Mutating a minibinder against a Sphingomonadales globin

The target is a globin from Sphingomonadales, or possibly one domain of that protein. Its binding site is mostly helical, with nonpolar side chains lying among polar ones and acidic residues in the adjoining loops.

Target sequence: MKTTENALAAILEESLYAVSANDEDITPRFFERFFALHPGQRANFFHPNITCGAMVNEILQSLLGLATQESWVPTSIQSLVIAHRSYGDIPLALYDEALDLLVETLALAAGERWTTQYDAAWRTQCAELKIMIARAH

Starting minibinder, 68 residues: SRLDRLREILRELRRNLGNKKEAKKLAREAVEEIEEAGIDEEEFEELLSEFDPAVATLIQTKIRRAAR

All structures and binding outcomes here are computed, not measured.

The binder rests mainly on its fourth helix. Its Pro53, Ala54 and Leu58 meet nonpolar target side chains, while its Thr57, Gln60 and Thr61 form hydrogen bonds with target Asn57 or Gln61. Binder Arg14, Arg65 and Arg68 form salt bridges with target Asp23, Glu13 and Glu70, respectively. Each candidate mutates the best design so far and is compared with it.

The first candidate carries p.Gly18Arg and p.Ile63Val and ranks about the same. The new loop arginine lies against target Ala21, where glycine only grazed target Tyr17, and position 63 has no lasting contact in either form. Neither mutation is kept.

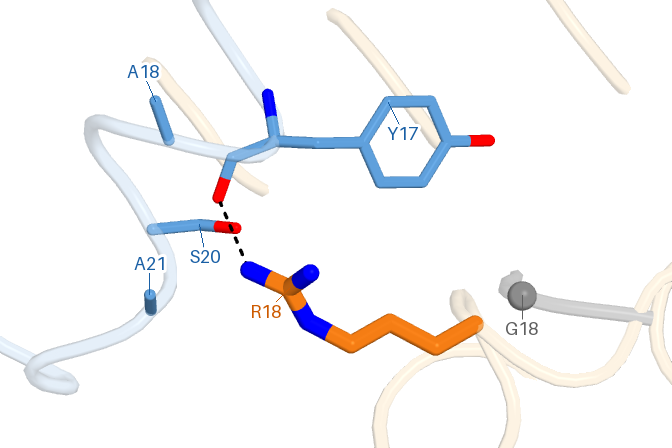
Binder p.Gly18Arg near target Tyr17 and Ala21, with the old side chain gray, the new one orange and target residues blue. These views use one predicted model apiece and draw its polar contacts as dashes; a bond that most other predictions lack is treated as absent in the text.

With p.Leu17Ile and p.Asp52Glu, predicted binding is essentially unchanged. Binder Ile17 still touches target Tyr17 but lacks leucine's backbone hydrogen bond to it. At loop position 52, either acid rests on target Asp25 and sits near the like charge of target Asp23. The starting design stays.

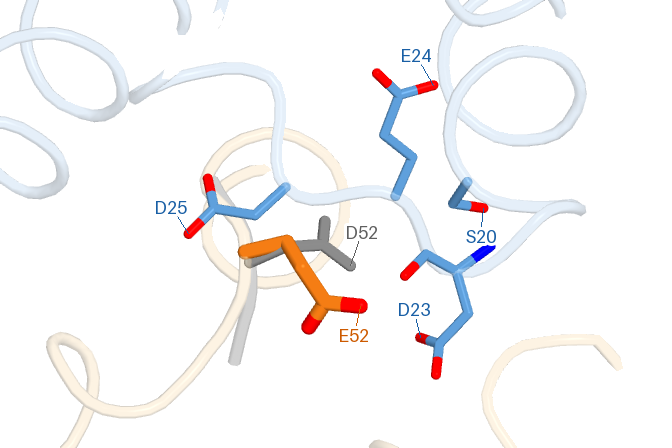
Binder p.Asp52Glu beside target Asp23 and Asp25.

Combining p.Arg14Tyr, p.Leu48Phe and p.Pro53Glu is predicted to diminish binding. The first helix gives up its salt bridge to target Asp23, and binder Phe48 finds no stable contact. Glutamate keeps proline's contacts with target Gly53 and Val56 but not Ile26 and Asn57. Backbone hydrogen bonds to target Tyr17 and Asn57 also disappear, so several losses may contribute.

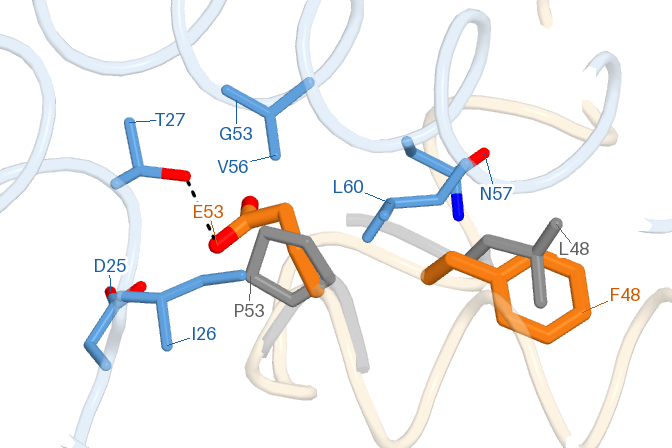
Binder p.Pro53Glu and p.Leu48Phe with target Ile26, Gly53, Val56 and Asn57.

The pair p.Pro53Glu and p.Thr57Lys is expected to reduce affinity sharply. No reliable complex emerges, so the new contacts are unknown. Long, charged side chains may fit poorly where proline meets target Val56 and threonine meets target Leu60.

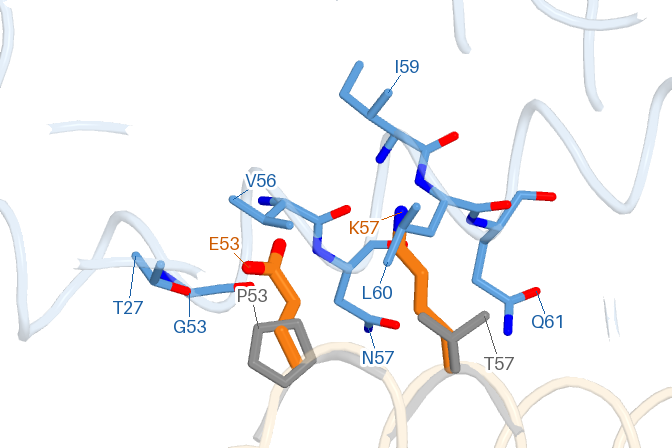
Binder p.Thr57Lys and p.Pro53Glu, overlaid on the earlier pose, near target Val56, Asn57 and Leu60.

A candidate with p.Ala54Met and p.Leu58Ile ranks far lower, and its placement is uncertain. Alanine originally touches target Val19, and leucine target Glu13, Leu16 and Tyr17. Both replacements are nonpolar too, suggesting a problem of shape, either methionine's length or isoleucine's branch near the backbone.

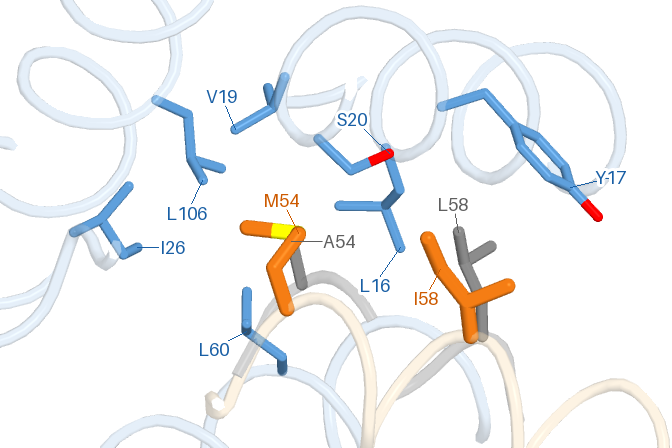
Binder p.Ala54Met and p.Leu58Ile among target Leu16, Tyr17 and Val19.

Introducing p.Ala54Tyr and p.Thr61Ala makes the design much less likely to bind, by the model. Without a dependable structure, the reasons are tentative: tyrosine may crowd target Val19, and alanine lacks the hydroxyl that threonine offers target Gln61.

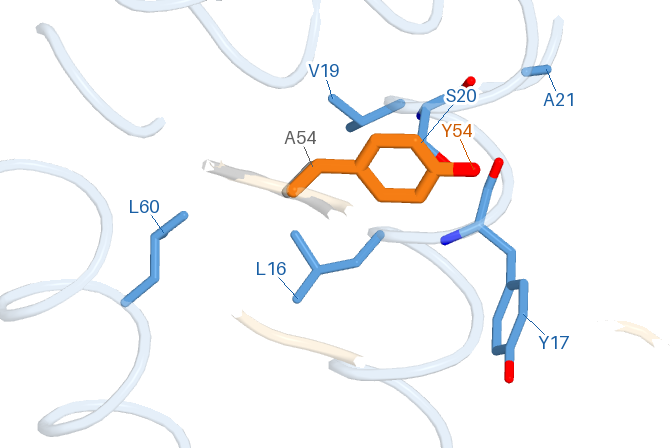
Binder p.Ala54Tyr, overlaid on the earlier pose, near target Leu16, Val19 and Ser20.

Together, p.Glu45Gln, p.Ala54Val and p.Arg68Lys are predicted to boost binding. Where alanine reached only target Val19, valine also reaches target Leu16 and Ile26. Position 45 remains at the fringe of the interface, and lysine preserves the salt bridge to target Glu70. Better filling of the nonpolar patch is a plausible cause, although valine is not tested alone. All three mutations are carried forward.

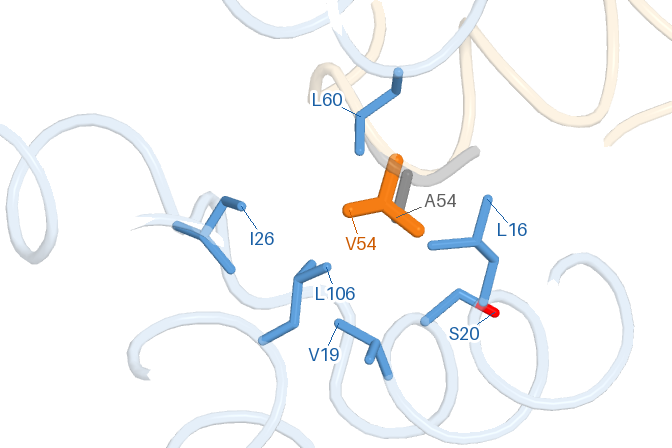
Binder p.Ala54Val among target Leu16, Val19 and Ile26.

The candidate bearing p.Arg14Phe and p.Pro53His is expected to be a far weaker binder. It cannot be placed with confidence. Phenylalanine has no charge to pair with target Asp23, and histidine may fit less neatly than proline against target Val56 and Asn57.

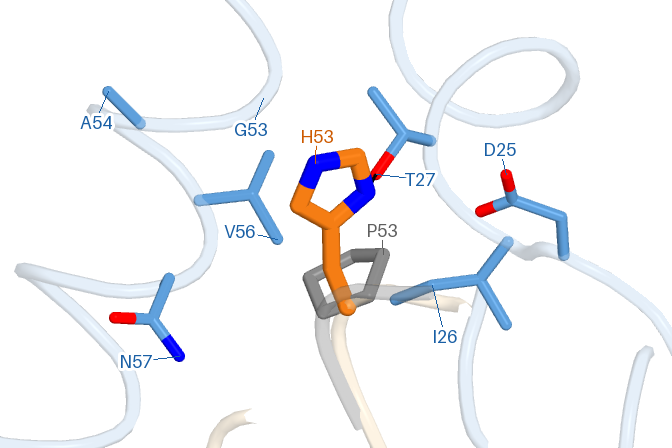
Binder p.Pro53His near target Gly53, Val56 and Asn57.

Making p.Val55His and p.Gln60Glu is expected to enhance affinity. Histidine settles against target Ser20, which the old valine only brushed, and binder Val54 now touches that serine too. Glutamate stays against target Gln61 without glutamine's hydrogen bond to target Asn57, and binder Arg64 leaves target Trp72. Closer packing around the serine may outweigh these losses. Both mutations are kept.

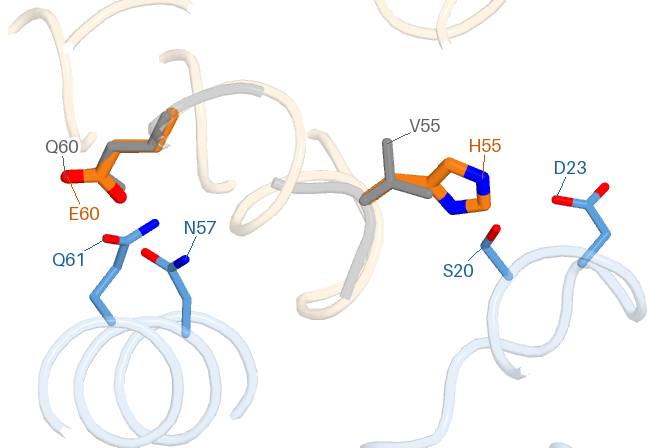
Binder p.Gln60Glu and p.Val55His with target Ser20, Asn57 and Gln61.

Next, p.Glu60Gln with p.Thr61Gly ranks lower. Glutamine gains a hydrogen bond to target Gln61, but those from binder Thr61 and the backbone of binder Thr57 vanish. New contacts with target Leu64 and Trp72 apparently do not compensate. Glycine's flexibility may also destabilize the helix.

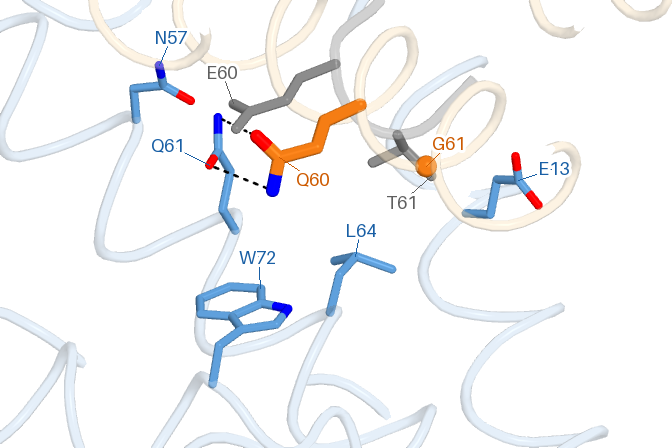
Binder p.Glu60Gln and p.Thr61Gly near target Gln61, Leu64 and Trp72.

The set p.Asp52Glu, p.Thr57Ser and p.Glu60Met is predicted to diminish binding greatly. Serine keeps the hydrogen bond to target Asn57 but, lacking threonine's methyl group, no longer lies against target Leu60 and Gln61. Methionine still touches target Gln61, yet the hydrogen bonds to that residue are lost, as is the packing of binder His55. Binder Glu52 bonds to the backbone of target Asp25 while approaching its negative charge as well as that of target Asp23. Both looser packing and repulsion could matter.

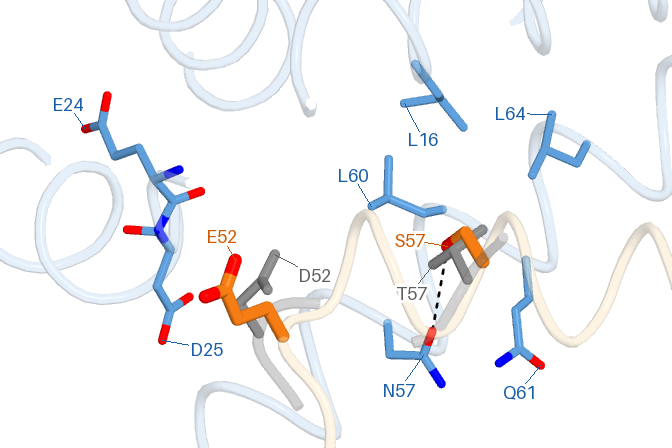
Binder p.Thr57Ser and p.Asp52Glu with target Asp25, Asn57, Leu60 and Gln61.

With p.Val54Ala, p.His55Ser and p.Glu60Gln, the design is expected to be a much weaker binder. Alanine no longer reaches target Ile26, serine scarcely meets target Ser20, and binder Pro53 loses target Gly53 and Asn57. Gains elsewhere, including glutamine's hydrogen bond to target Gln61, seem unable to replace the packing at the start of the helix.

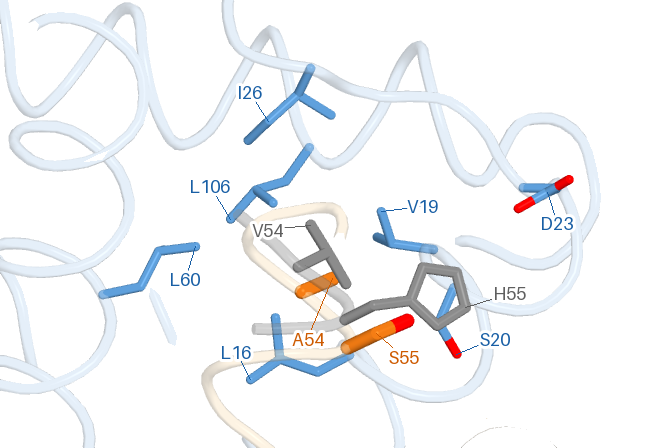
Binder p.Val54Ala and p.His55Ser near target Val19, Ser20 and Ile26.

Pairing p.Pro53Met with p.Leu58Trp gives a candidate that ranks far lower. Its binding arrangement is unresolved. Tryptophan may be too large for leucine's place against target Leu16 and Tyr17, while methionine removes proline's rigid ring from beside target Val56.

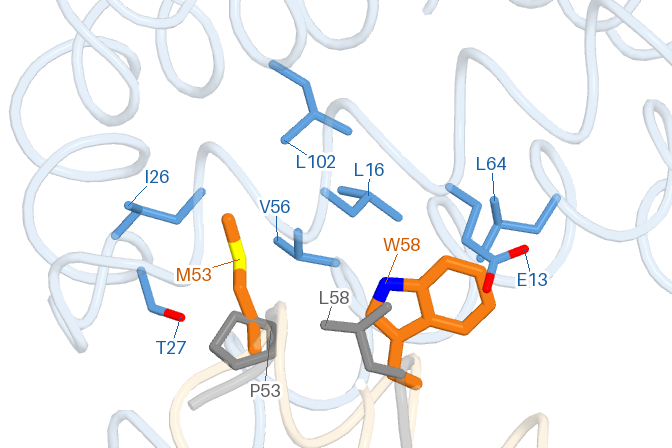
Binder p.Pro53Met and p.Leu58Trp with target Leu16, Ile26 and Val56.

The mutations p.Gln45Glu, p.Pro53Lys and p.Thr57Ile are expected to reduce affinity substantially, and they yield no trustworthy complex. Position 45 had little contact to lose. More plausibly, lysine fits poorly against target Gly53 and Val56, or isoleucine's lack of a hydroxyl costs the hydrogen bond to target Asn57.

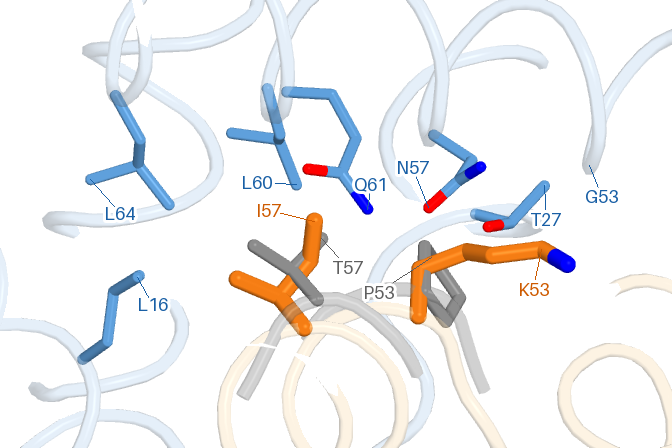
Binder p.Pro53Lys and p.Thr57Ile near target Gly53, Asn57 and Leu60.

A candidate carrying p.Gly18Arg and p.Lys62Arg is more likely to bind, by the model. Both arginines converge on target Tyr17. Binder Arg18 lies against it and bonds to its backbone, where glycine had no lasting contact, and binder Arg62 makes a hydrogen bond where lysine only grazed it. Since p.Gly18Arg brought no clear gain in the first candidate, the benefit may depend on binder Arg62 or on the mutations adopted since. Both are carried forward.

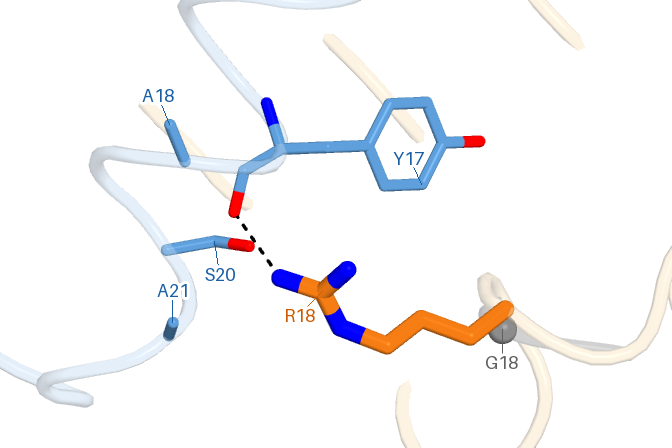
Binder p.Gly18Arg beside target Tyr17, Ala18, Ser20 and Ala21.

The combination p.Pro53Phe, p.His55Trp and p.Thr57Val ranks far lower, with no dependable placement on the target. The larger rings may crowd target Val56 and Ser20. Valine resembles threonine in shape but cannot make its side-chain hydrogen bond to target Asn57.

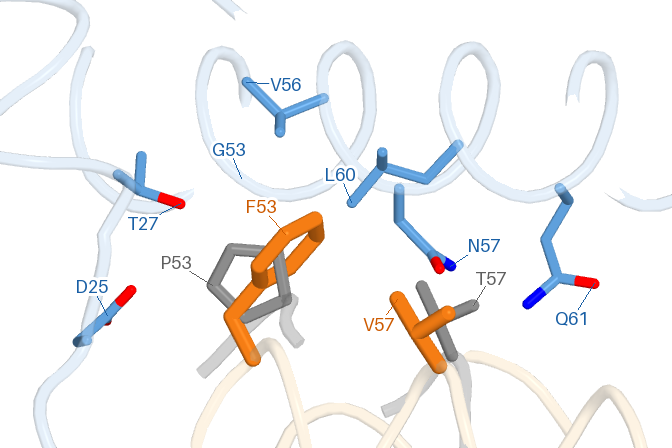
Binder p.Pro53Phe and p.Thr57Val with target Val56, Asn57 and Gln61.

Applying p.Arg14Ala, p.Arg18Gln and p.Leu58Tyr is predicted to diminish binding severely. The complex is too uncertain to show new contacts. Alanine cannot keep the salt bridge to target Asp23, and the other two mutations both alter residues that hold target Tyr17.

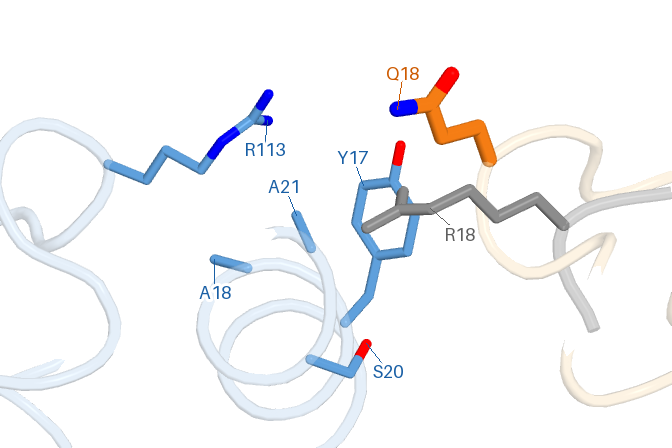
Binder p.Arg18Gln near target Tyr17, Ala21 and Arg113.

With p.Arg18Phe and p.Leu58Tyr, the design is far less likely to bind, by the model. Its placement is again unreliable, even though binder Arg14 is intact. The shared tyrosine may crowd target Leu16 and Tyr17, but both candidates also remove binder Arg18, so the causes cannot be separated.

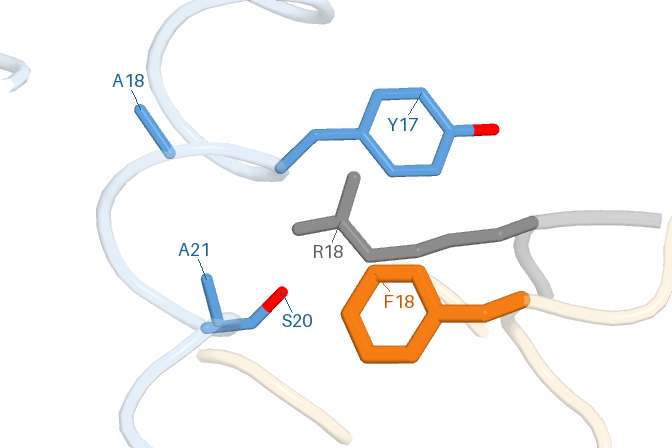
Binder p.Arg18Phe near target Tyr17, Ser20 and Ala21.

The best design overall carries p.Gly18Arg, p.Glu45Gln, p.Ala54Val, p.Val55His, p.Gln60Glu, p.Lys62Arg and p.Arg68Lys. It ranks far higher than the starting design, and its interface is predicted with confidence. In this complex, binder Glu60 does form a hydrogen bond with target Asn57.

Final sequence: SRLDRLREILRELRRNLRNKKEAKKLAREAVEEIEEAGIDEEEFQELLSEFDPVHATLIETRIRRAAK

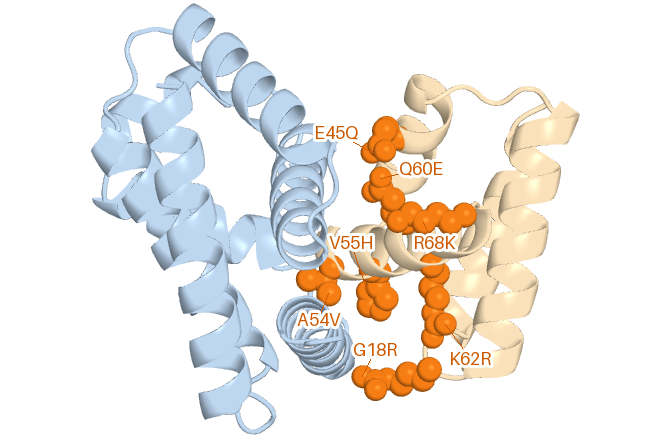
The whole final complex, with the target pale blue, the binder pale orange and side chains that differ from the start as orange spheres.

For this target, the predictions favor a binder helix with closely fitted nonpolar side chains: Pro53 against target Gly53 and Val56, Val54 against target Leu16, Val19 and Ile26, and Leu58 against target Leu16 and Tyr17. Binder His55 extends the packing to target Ser20. Binder Thr57 offers both a methyl group for packing and a hydroxyl for hydrogen bonding, and with binder Glu60 and Thr61 it engages target Asn57 and Gln61.

Around this center, the favored binder holds target Tyr17 with Leu17, Arg18 and Arg62, and places positive charges at positions 14, 65 and 68 opposite target Asp23, Glu13 and Glu70. The predictions argue against replacing binder Pro53, Thr57 or Leu58, putting a long or aromatic side chain at 54, shrinking 54 and 55 together, or removing the hydroxyl at 61 or the charge at 14. Because every candidate combines mutations, these preferences are inferred from patterns and are not isolated effects.